# Side-chain changes in a nanobody modelled against a DUF6881 protein

The target was a bacterial DUF6881 domain-containing protein, possibly a single domain of it: MMYIQVKWIHSLSSEPVVMYSEIDQSGWEIRKVEVYADGRMGFASSSESKGGSGLSREPLPSIAEIAADPQFEPAEINQIDFERVWSKAHG

The starting nanobody, numbered sequentially along the chain, was: QVQLQESGGGSVQAGGSLTLSCAASGYTSTLSRTGWFRQAPGKENEGVAAISRRSGSTTYADSVKGRFTISRDNAKDTVYLRMNSLKPEDTAIYYCASELVLVTRTGSYHYWGQGTQVTVSS

Modelled complex:
């Protein structure tokens, strides 16, 4: 499993500003948390979703591919950091 | 940013054919799916066809199955919609749209072209 955080630099009030992904060995997103500028959170897995969030319908690109677009700031994170955000999104 | 540009629209008689193109420019490596949508006067926007950038898998609306074919050329960052056996009810403004792989919501597309008119006369 790989865990990433992506900050998304934009001025859209209706889109998340940070995305967290749990990614399997084939590059598929299996859990996601989306954080909005006002602190609202959405999440998704194969069994549940909230806030309009959904899992990617494609394998995610590499960190290098994401970083090539300056609107995105990706970083690898560990599982503990992801689980904190996942738990926080669930309330 | 990503910019999408449609081309290939025009007028044809019923039974004719057209091919639309959607050329993408900018940072295209973060796109996941590209779809074609259409809007006729007084109607809601309708999904027509979509293709995955990575796998090439396709989906089609029932109203166009067997008549329309979506394809891609990733080297040119271009998606095509070949429309055969056109009917007057296919008359609409056709838009291409692309989805960010990192932000996926049901029916959510983040980049849209400006549209190209297709008119099919009886």
């Amino acid at each position: 499993m790989m865990y990433i955080q992506v900050k998304w630099i934009h001025s859209l009030s209706s889109e998340p500003v940070v995305m967290y992904s749990e990614i399997d060995q084939s590059g598929w997103e299996i859990r996601k948390v989306e954080v909005y500028a006002d602190g609202r959170m959405g999440f998704a897995s194969s069994s549940e979703s909230k806030g309009g969030s959904g899992l990617s319908r494609e394998p995610l690109p590499s960190i290098a591919e994401i970083a090539a677009d300056p609107q995105f700031e990706p970083a690898e994170i560990n599982q503990i950091d992801f689980e904190r955000v996942w738990s926080k999104a669930h309330g | 940013q990503v910019q999408l540009q449609e081309s290939g629209g025009g007028s044809v008689q019923a039974g004719g054919s057209l091919t639309l193109s959607c050329a993408a420019s900018g940072y295209t490596s973060t796109l996941s799916r590209t779809g074609w949508f259409r809007q006729a006067p007084g109607k809601e926007n309708e999904g027509v066809a979509a293709i995955s950038r990575r796998s090439g898998s396709t989906t089609y609306a029932d109203s166009v199955k067997g008549r329309f074919t979506i394809s891609r050329d990733n080297a040119k960052d271009t998606v095509y919609l070949r429309m055969n056996s056109l009917k007057p009810e296919d008359t609409a403004i056709y838009y291409c749209a692309s989805e960010l792989v990192l932000v996926t919501r049901t029916g959510s597309y983040h980049y849209w072209g400006q549209g190209t008119q297709v008119t099919v006369s009886s």

All structures and effects described here were predicted by computation and judged at the binding interface, not measured.

1. The first mutant combined E99Y, L102V and H110W in CDR3. E99 had formed a salt bridge with target R57, and H110 had grazed target W8 and E15. L102 had nestled among target V6, M19, L60, I66 and F72, with a backbone hydrogen bond to K32. If these changes were made, the model suggested, binding would be severely compromised, and the starting sequence remained the working design. No reliable pose emerged. Valine may have underfilled the hydrophobic pocket, but its effect could not be separated from the others.

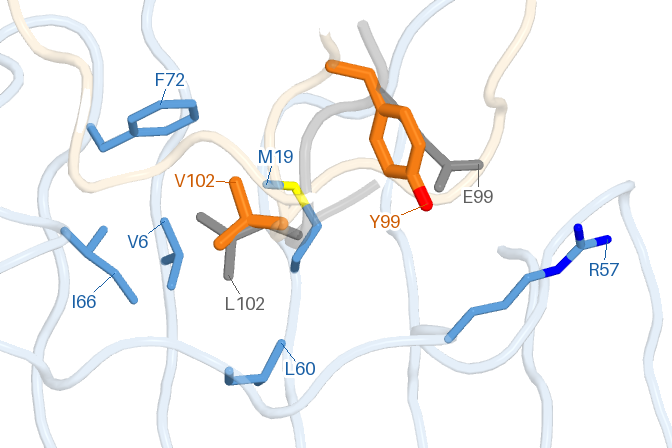
L102V and E99Y with target V6, M19, R57, L60, I66 and F72, showing old side chains in gray, new ones in orange and target residues in blue. Each close-up shows one of several predicted models, with close polar atoms joined by dashes; the text follows the consensus of the predictions, so the two can differ.

2. S52T altered a CDR2 serine that had hydrogen-bonded to target E58. In the model, the change appeared to leave the binder better at binding, and this mutant became the working design. T52 lay against E58, while binder R53 gained a backbone hydrogen bond and R54 a salt bridge to the same glutamate. The added methyl group may have settled the loop around this acidic side chain.

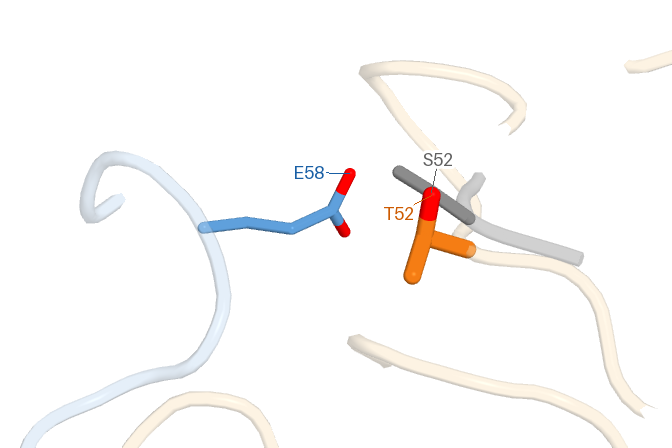
S52T with target E58.

3. S29I and L31R in CDR1 were joined by T104N in CDR3. S29 had brushed target P61 and E65, and L31 had brushed E58. T104 had rested on target L55 and R57, with a main-chain hydrogen bond to G54. After these changes, predicted binding was much looser, and they were discarded. N104 added hydrogen bonds to target K32 and E34, but I29 and R31 made little contact. The pose shifted and binder Y27 left target A68, D69 and P70, which may have outweighed the new bonds.

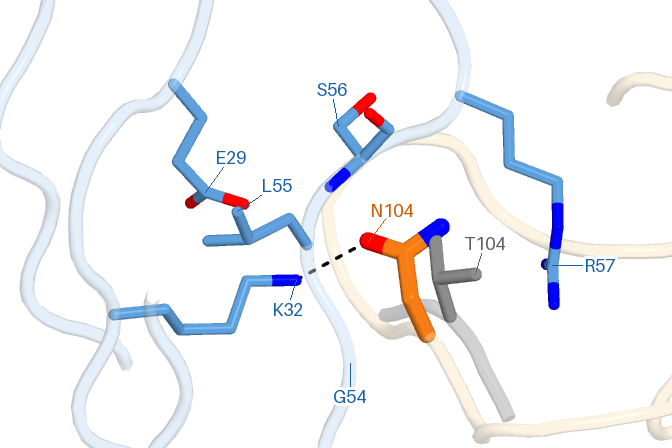
T104N with target K32, G54, L55, S56 and R57.

4. L100H replaced a CDR3 leucine lying against target W8 and F72. Made alone, it was predicted to compromise binding and was not kept. Histidine touched F72 but not W8, and neighbouring V103 lost target P16 and M19. The more polar ring probably covered this hydrophobic surface less well in this setting.

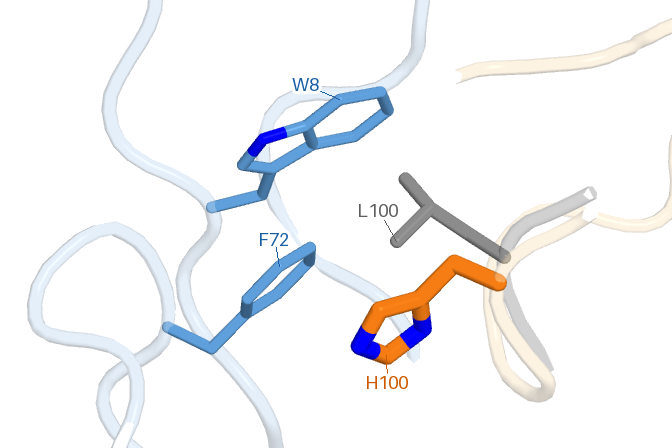
L100H with target W8 and F72.

5. V101P changed a CDR3 valine that contacted target L60 and P61 and hydrogen-bonded through its backbone to S56. The modelled binder appeared far worse at binding, so valine stayed. Proline preserved the hydrophobic contacts, but the S56 bond disappeared, as did a backbone bond from binder S55 to target E58. Its ring may have constrained the loop unfavourably.

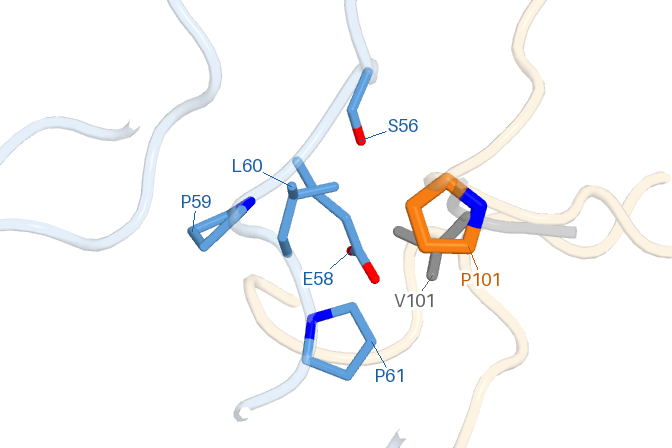
V101P with target S56, L60 and P61.

6. S108T affected a CDR3 serine only just within reach of target E15. After the change, the binder was expected to bind about as before, and the working design stood. Threonine was equally peripheral, presumably leaving its extra methyl group little to do.

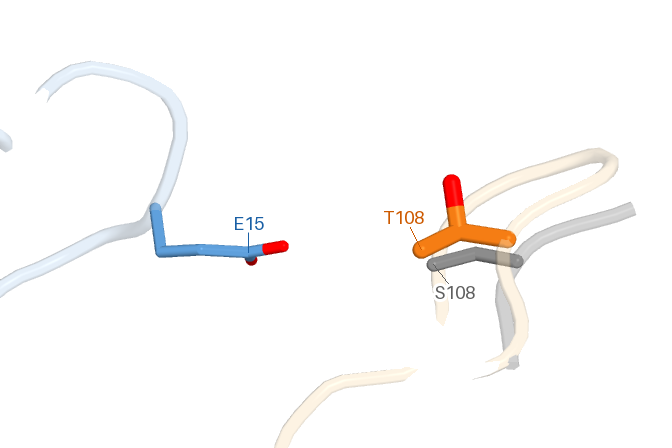
S108T with target E15.

7. R54K in CDR2 accompanied L100Y and Y111E in CDR3. R54 had formed a salt bridge and a backbone hydrogen bond with target E58, L100 had touched W8 and F72, and Y111 had hydrogen-bonded to Q71. If all were made, binding would probably be little altered according to the model, and none was adopted. K54 lost the salt bridge but bonded to the backbone of target P59. Y100 kept both aromatic partners and took over Q71, while E111 had no lasting contact. Gains and losses may have cancelled.

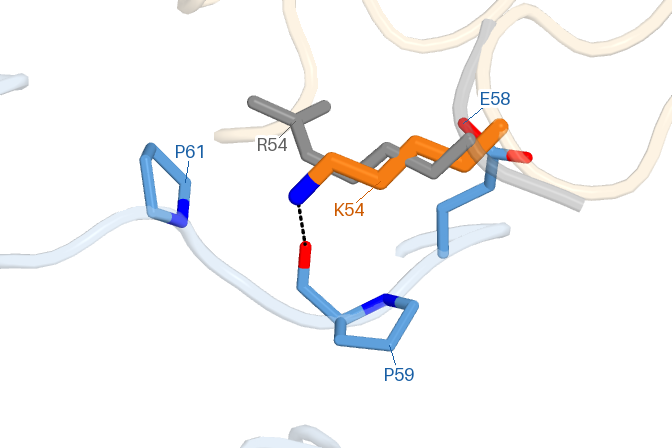
R54K with target E58, P59 and P61.

8. E99K, R105L and Y111A all lay in CDR3. E99 had paired with target R57, and Y111 with Q71. R105 had formed salt bridges with target E15 and E34 and a hydrogen bond with Y36. In the model, the mutant appeared much worse at binding and was dropped. It had no dependable pose. Leucine could not reproduce the arginine's polar network, and lysine could have repelled R57, so either might have contributed.

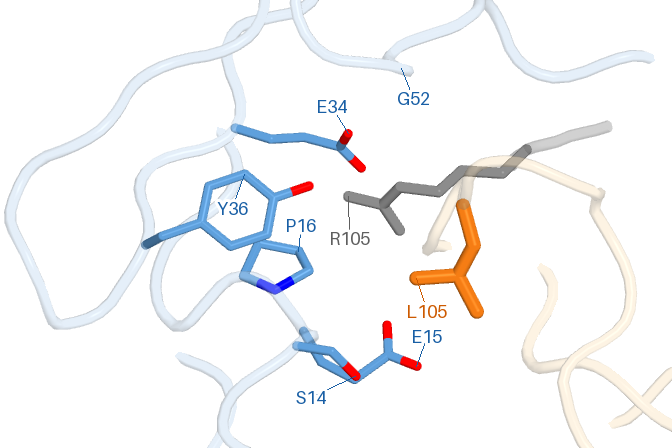
R105L with target E15, E34, Y36 and G52.

9. Y27N, S55K and L102D altered CDR1, CDR2 and CDR3, respectively. Y27 had lain over target A68, D69 and P70, the S55 backbone had bonded to E58, and L102 had filled the hydrophobic pocket. After these changes, computed binding was far looser, and the mutant was set aside. N27 retained only D69, while K55 added target W28. D102 formed a salt bridge with target K32 but approached the like-charged E29 and lost the pocket apart from L60. Placing a charge in this nonpolar site was a plausible cause, though it was not isolated.

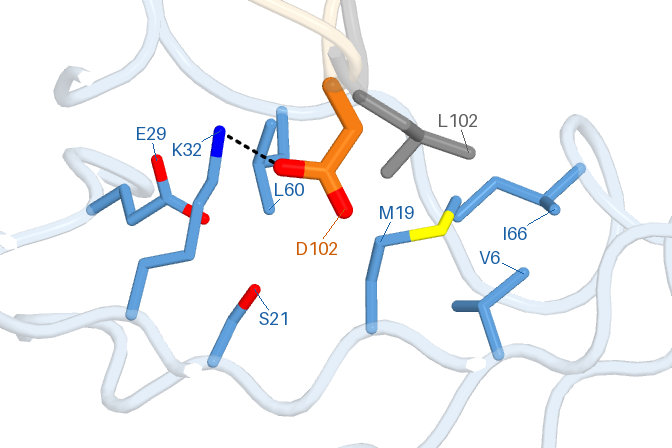
L102D with target V6, M19, E29, K32, L60 and I66.

10. S32N enlarged a CDR1 serine that skimmed target R57 and E58. If it were made, binding was predicted to suffer greatly, so serine was retained. N32 pressed against E58, which lost its backbone bond from binder R53 and its salt bridge with R54. The larger side chain probably crowded CDR2's approach to the glutamate.

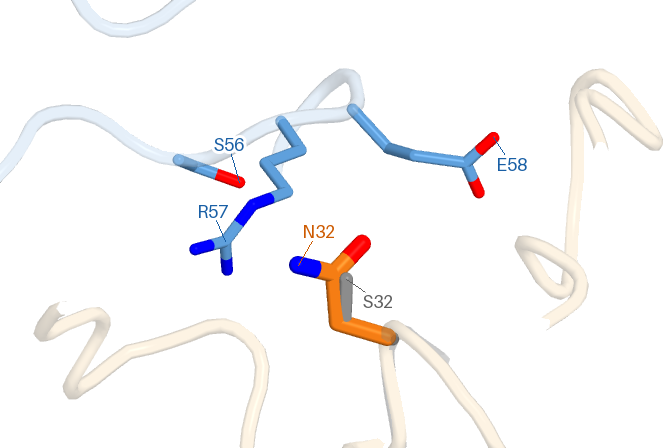
S32N with target S56, R57 and E58.

11. T30L in CDR1 and R54S in CDR2 were combined with L100H. T30 had touched target F72, R54 had been salt-bridged to E58, and L100 had contacted W8 and F72. The modelled binder appeared better at binding, and this became the working design. S54 hydrogen-bonded to E58, binder R53 took over the salt bridge, and S29 gained a hydrogen bond to target E65. L30 made only glancing contacts, and H100 again touched just F72. Since L100H alone had been unfavourable, its partners probably compensated for it or changed its surroundings.

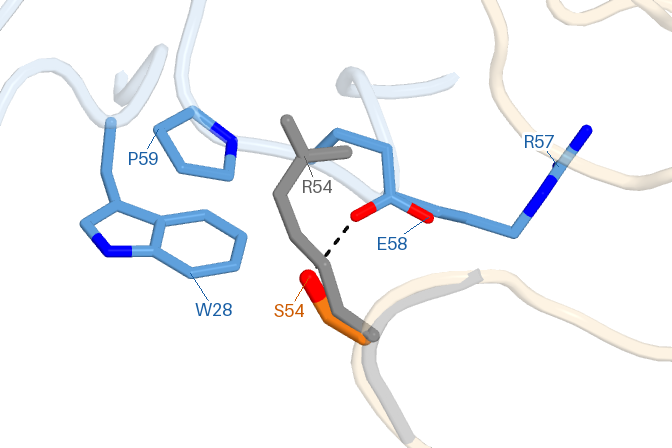
R54S with target W28, R57, E58 and P59, with the old binder superimposed on the new pose.

12. S29V and R33M in CDR1 came with Y111I in CDR3. S29 had hydrogen-bonded to target E65 and Y111 by now to D69, while R33 sat near the like-charged R57. After these changes, the binder was expected to bind more loosely, and they were not carried forward. V29 leaned on target P61 and E65, M33 leaned on R57, and I111 had no stable partner. Losing the hydroxyl bonds may have cost more than removing the repulsion gained.

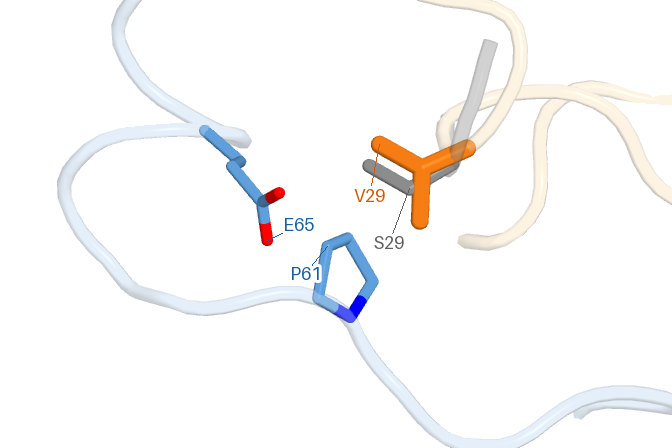
S29V with target P61 and E65.

13. E99W, S108D and H110K were made in CDR3. E99 had been salt-bridged to target R57, S108 now hydrogen-bonded to E15, and H110 lay against W8 and F72 while bonding to D69. The prediction for this combination was severely compromised binding, and it was rejected. W99 and K110 made no persistent contacts, D108 scarcely reached E15, and binder L102 lost its backbone bond to target K32. Charged side chains may have suited neither the aromatic patch nor the neighbourhood of E15.

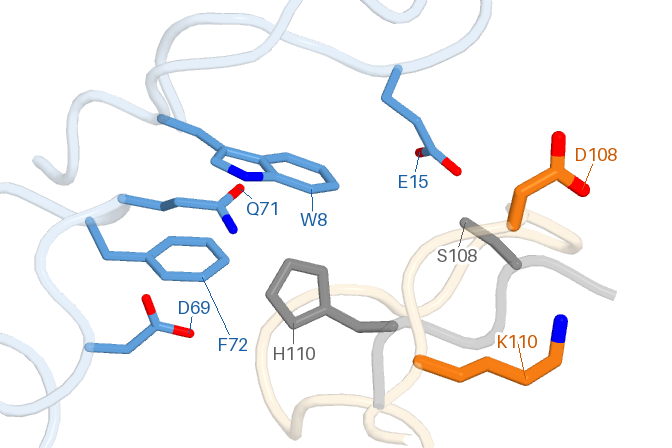
H110K and S108D with target W8, E15, D69, Q71 and F72.

14. L31N in CDR1 was combined with S108R and H110N. L31 had grazed target E58, S108 had bonded to E15, and H110 had contacted W8, F72 and D69. In the model, these changes appeared to leave binding far worse, and the working design was unchanged. N31 remained marginal, neither R108 nor N110 held a contact, and binder L102 lost target V6 and M19. Uncovering the aromatic patch may have loosened CDR3 more widely.

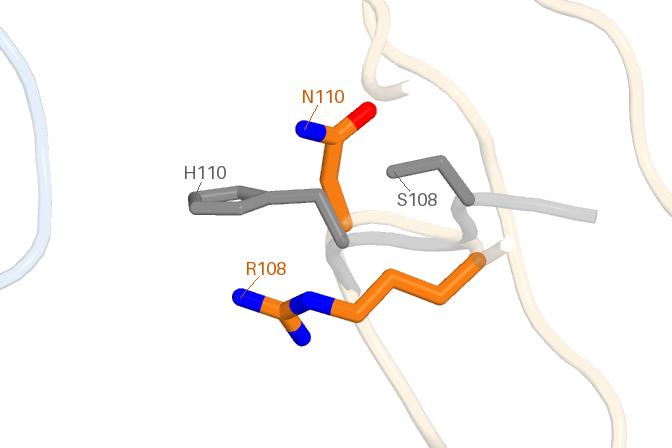
H110N and S108R, with the old binder superimposed on the new pose and no target residue near enough to draw.

15. L30F in CDR1 joined V103R and T104L in CDR3. L30 had skirted target P61, E65, I66 and D69. V103 had rested on target W8 and F72, and T104 had hydrogen-bonded to K32 and the G54 backbone. After these changes, predicted binding was much looser, and none was kept. F30 made fuller contact, reaching F72, and R103 traded F72 for a salt bridge with target E15. L104 lay against target S56 and R57 without the threonine's bonds. Bulkier side chains may have displaced the loop, since binder L102 also lost target V6.

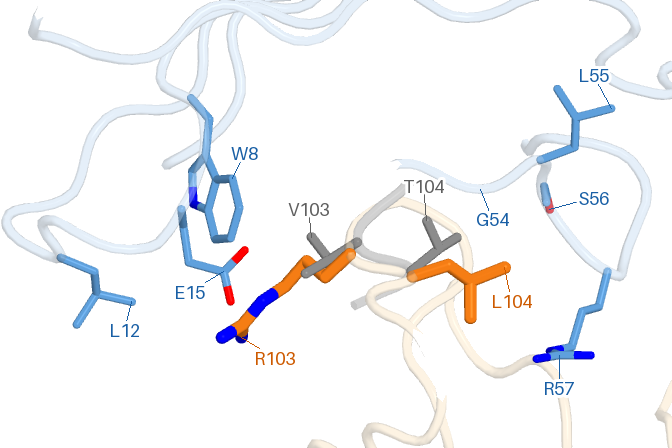
T104L and V103R with target W8, E15, G54, S56 and R57.

16. E99Q, T106P and H110L were all CDR3 changes. E99 had paired with target R57, T106 had lacked a regular partner, and H110 had contacted W8, F72 and D69. If these were made, the model indicated, binding would be improved, and the mutant became the working design. L110 kept W8 and F72 without the D69 bond, while Q99 and P106 made no lasting contacts. Leucine may have suited the aromatic patch, and proline may have stiffened the loop, but neither was tested alone. The R57 salt bridge appeared dispensable here.

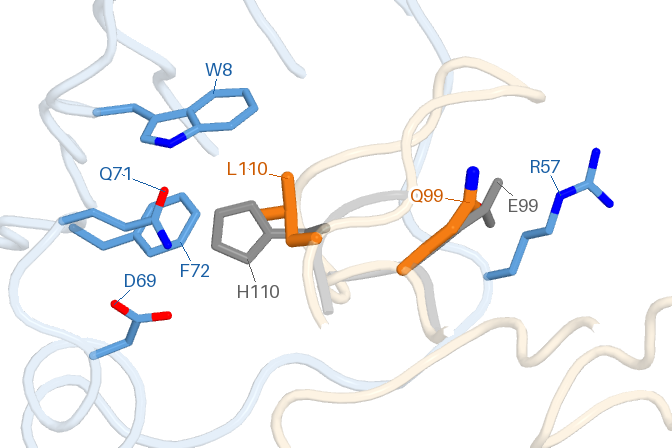
H110L and E99Q with target W8, R57, D69, Q71 and F72.

17. S32Y replaced the CDR1 serine, which now lay against target E58. The modelled binder appeared much worse at binding, and serine again stayed. Y32 hydrogen-bonded to target Q71 instead, while binder T52 left R57, R53 lost its close fit against E58, and V101 lost its bond to S56. As with asparagine, there was probably too little room.

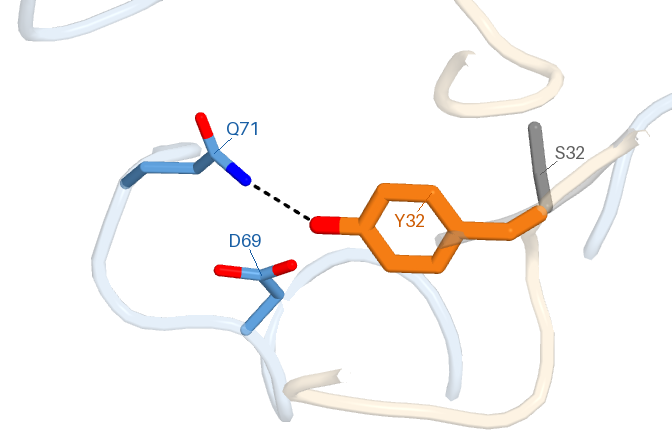
S32Y with target D69 and Q71, with the old binder superimposed on the new pose.

18. S54Y changed the CDR2 serine whose side chain and backbone both bonded to target E58. Afterwards, the binder was predicted to bind more loosely, so the change was dropped. Tyrosine reached target W28 and P59 but kept only the backbone bond, and binder T52 lost target R57. The added surface apparently did not repay those losses.

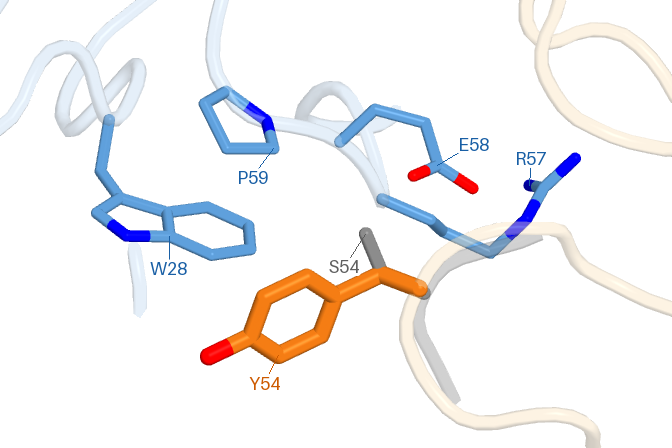
S54Y with target W28, R57, E58 and P59.

19. R53E in CDR2 was combined with V101P and Y111R in CDR3. R53 had been salt-bridged to target E58, V101 had contacted S56, E58, L60 and P61, and Y111 had bonded to D69. These changes were computed to compromise binding and were not retained. R111 gained a salt bridge with D69, but E53 lost the one with E58. P101 lost E58 and L60 yet kept the S56 bond, so breaking that bond was not inevitable with proline. The charge reversal and the proline could both have contributed.

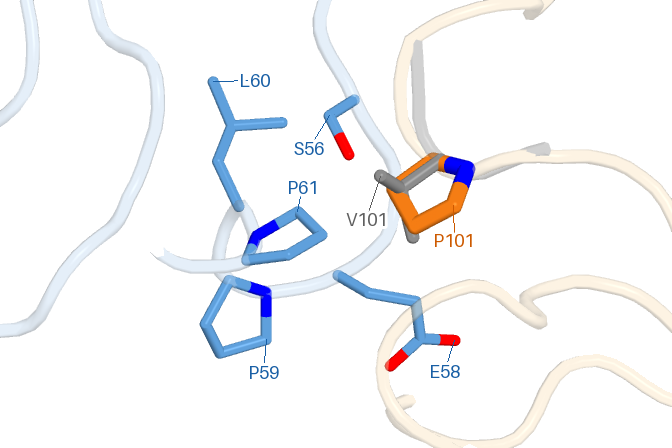
V101P with target S56, E58, L60 and P61.

The best design was mutant 16, carrying T30L, S52T, R54S, E99Q, L100H, T106P and H110L. Its interface was modelled with confidence, and its predicted binding was far better than at the start.

Its sequence was: QVQLQESGGGSVQAGGSLTLSCAASGYTSLLSRTGWFRQAPGKENEGVAAITRSSGSTTYADSVKGRFTISRDNAKDTVYLRMNSLKPEDTAIYYCASQHVLVTRPGSYLYWGQGTQVTVSS

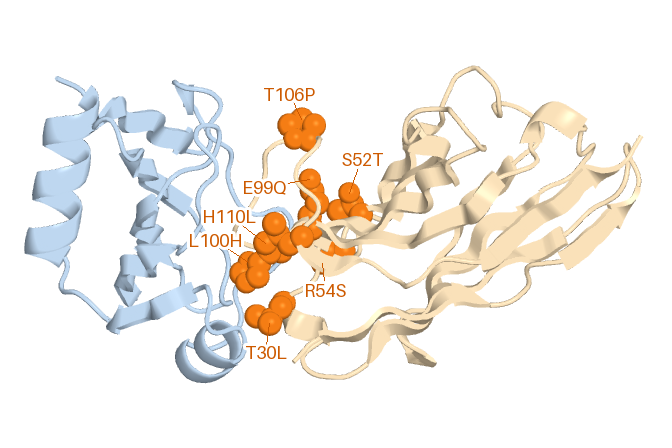
The final complex, with the target in pale blue, the binder in pale orange and side chains differing from the start as orange spheres.

Overall, the predictions favoured a hydrophobic CDR3 core: V101 against target L60 and P61, L102 among V6, M19, L60 and I66, and V103 and L110 over W8 and F72. Beside it, they favoured hydroxyl-bearing T104 at target G54 and positively charged R105 engaging E15, E34 and Y36. Target E58 was best served by T52, a positive R53 and a hydrogen-bonding S54, with a small serine at binder position 32. At the rim, the hydroxyls of binder S29, S108 and Y111 met target E65, E15 and D69.

The clearest things to avoid, each tested alone, were larger side chains at 32, proline at 101 and tyrosine at 54. Histidine at 100 was favoured only alongside other changes. Less certainly, because they came in combinations, the predictions argued against a smaller or charged residue at 102, lysine or asparagine at 110, bulk at 103 and 104, and loss of the arginine at 53 or 105. New salt bridges did not rescue mutants that gave up hydrophobic contacts in CDR3.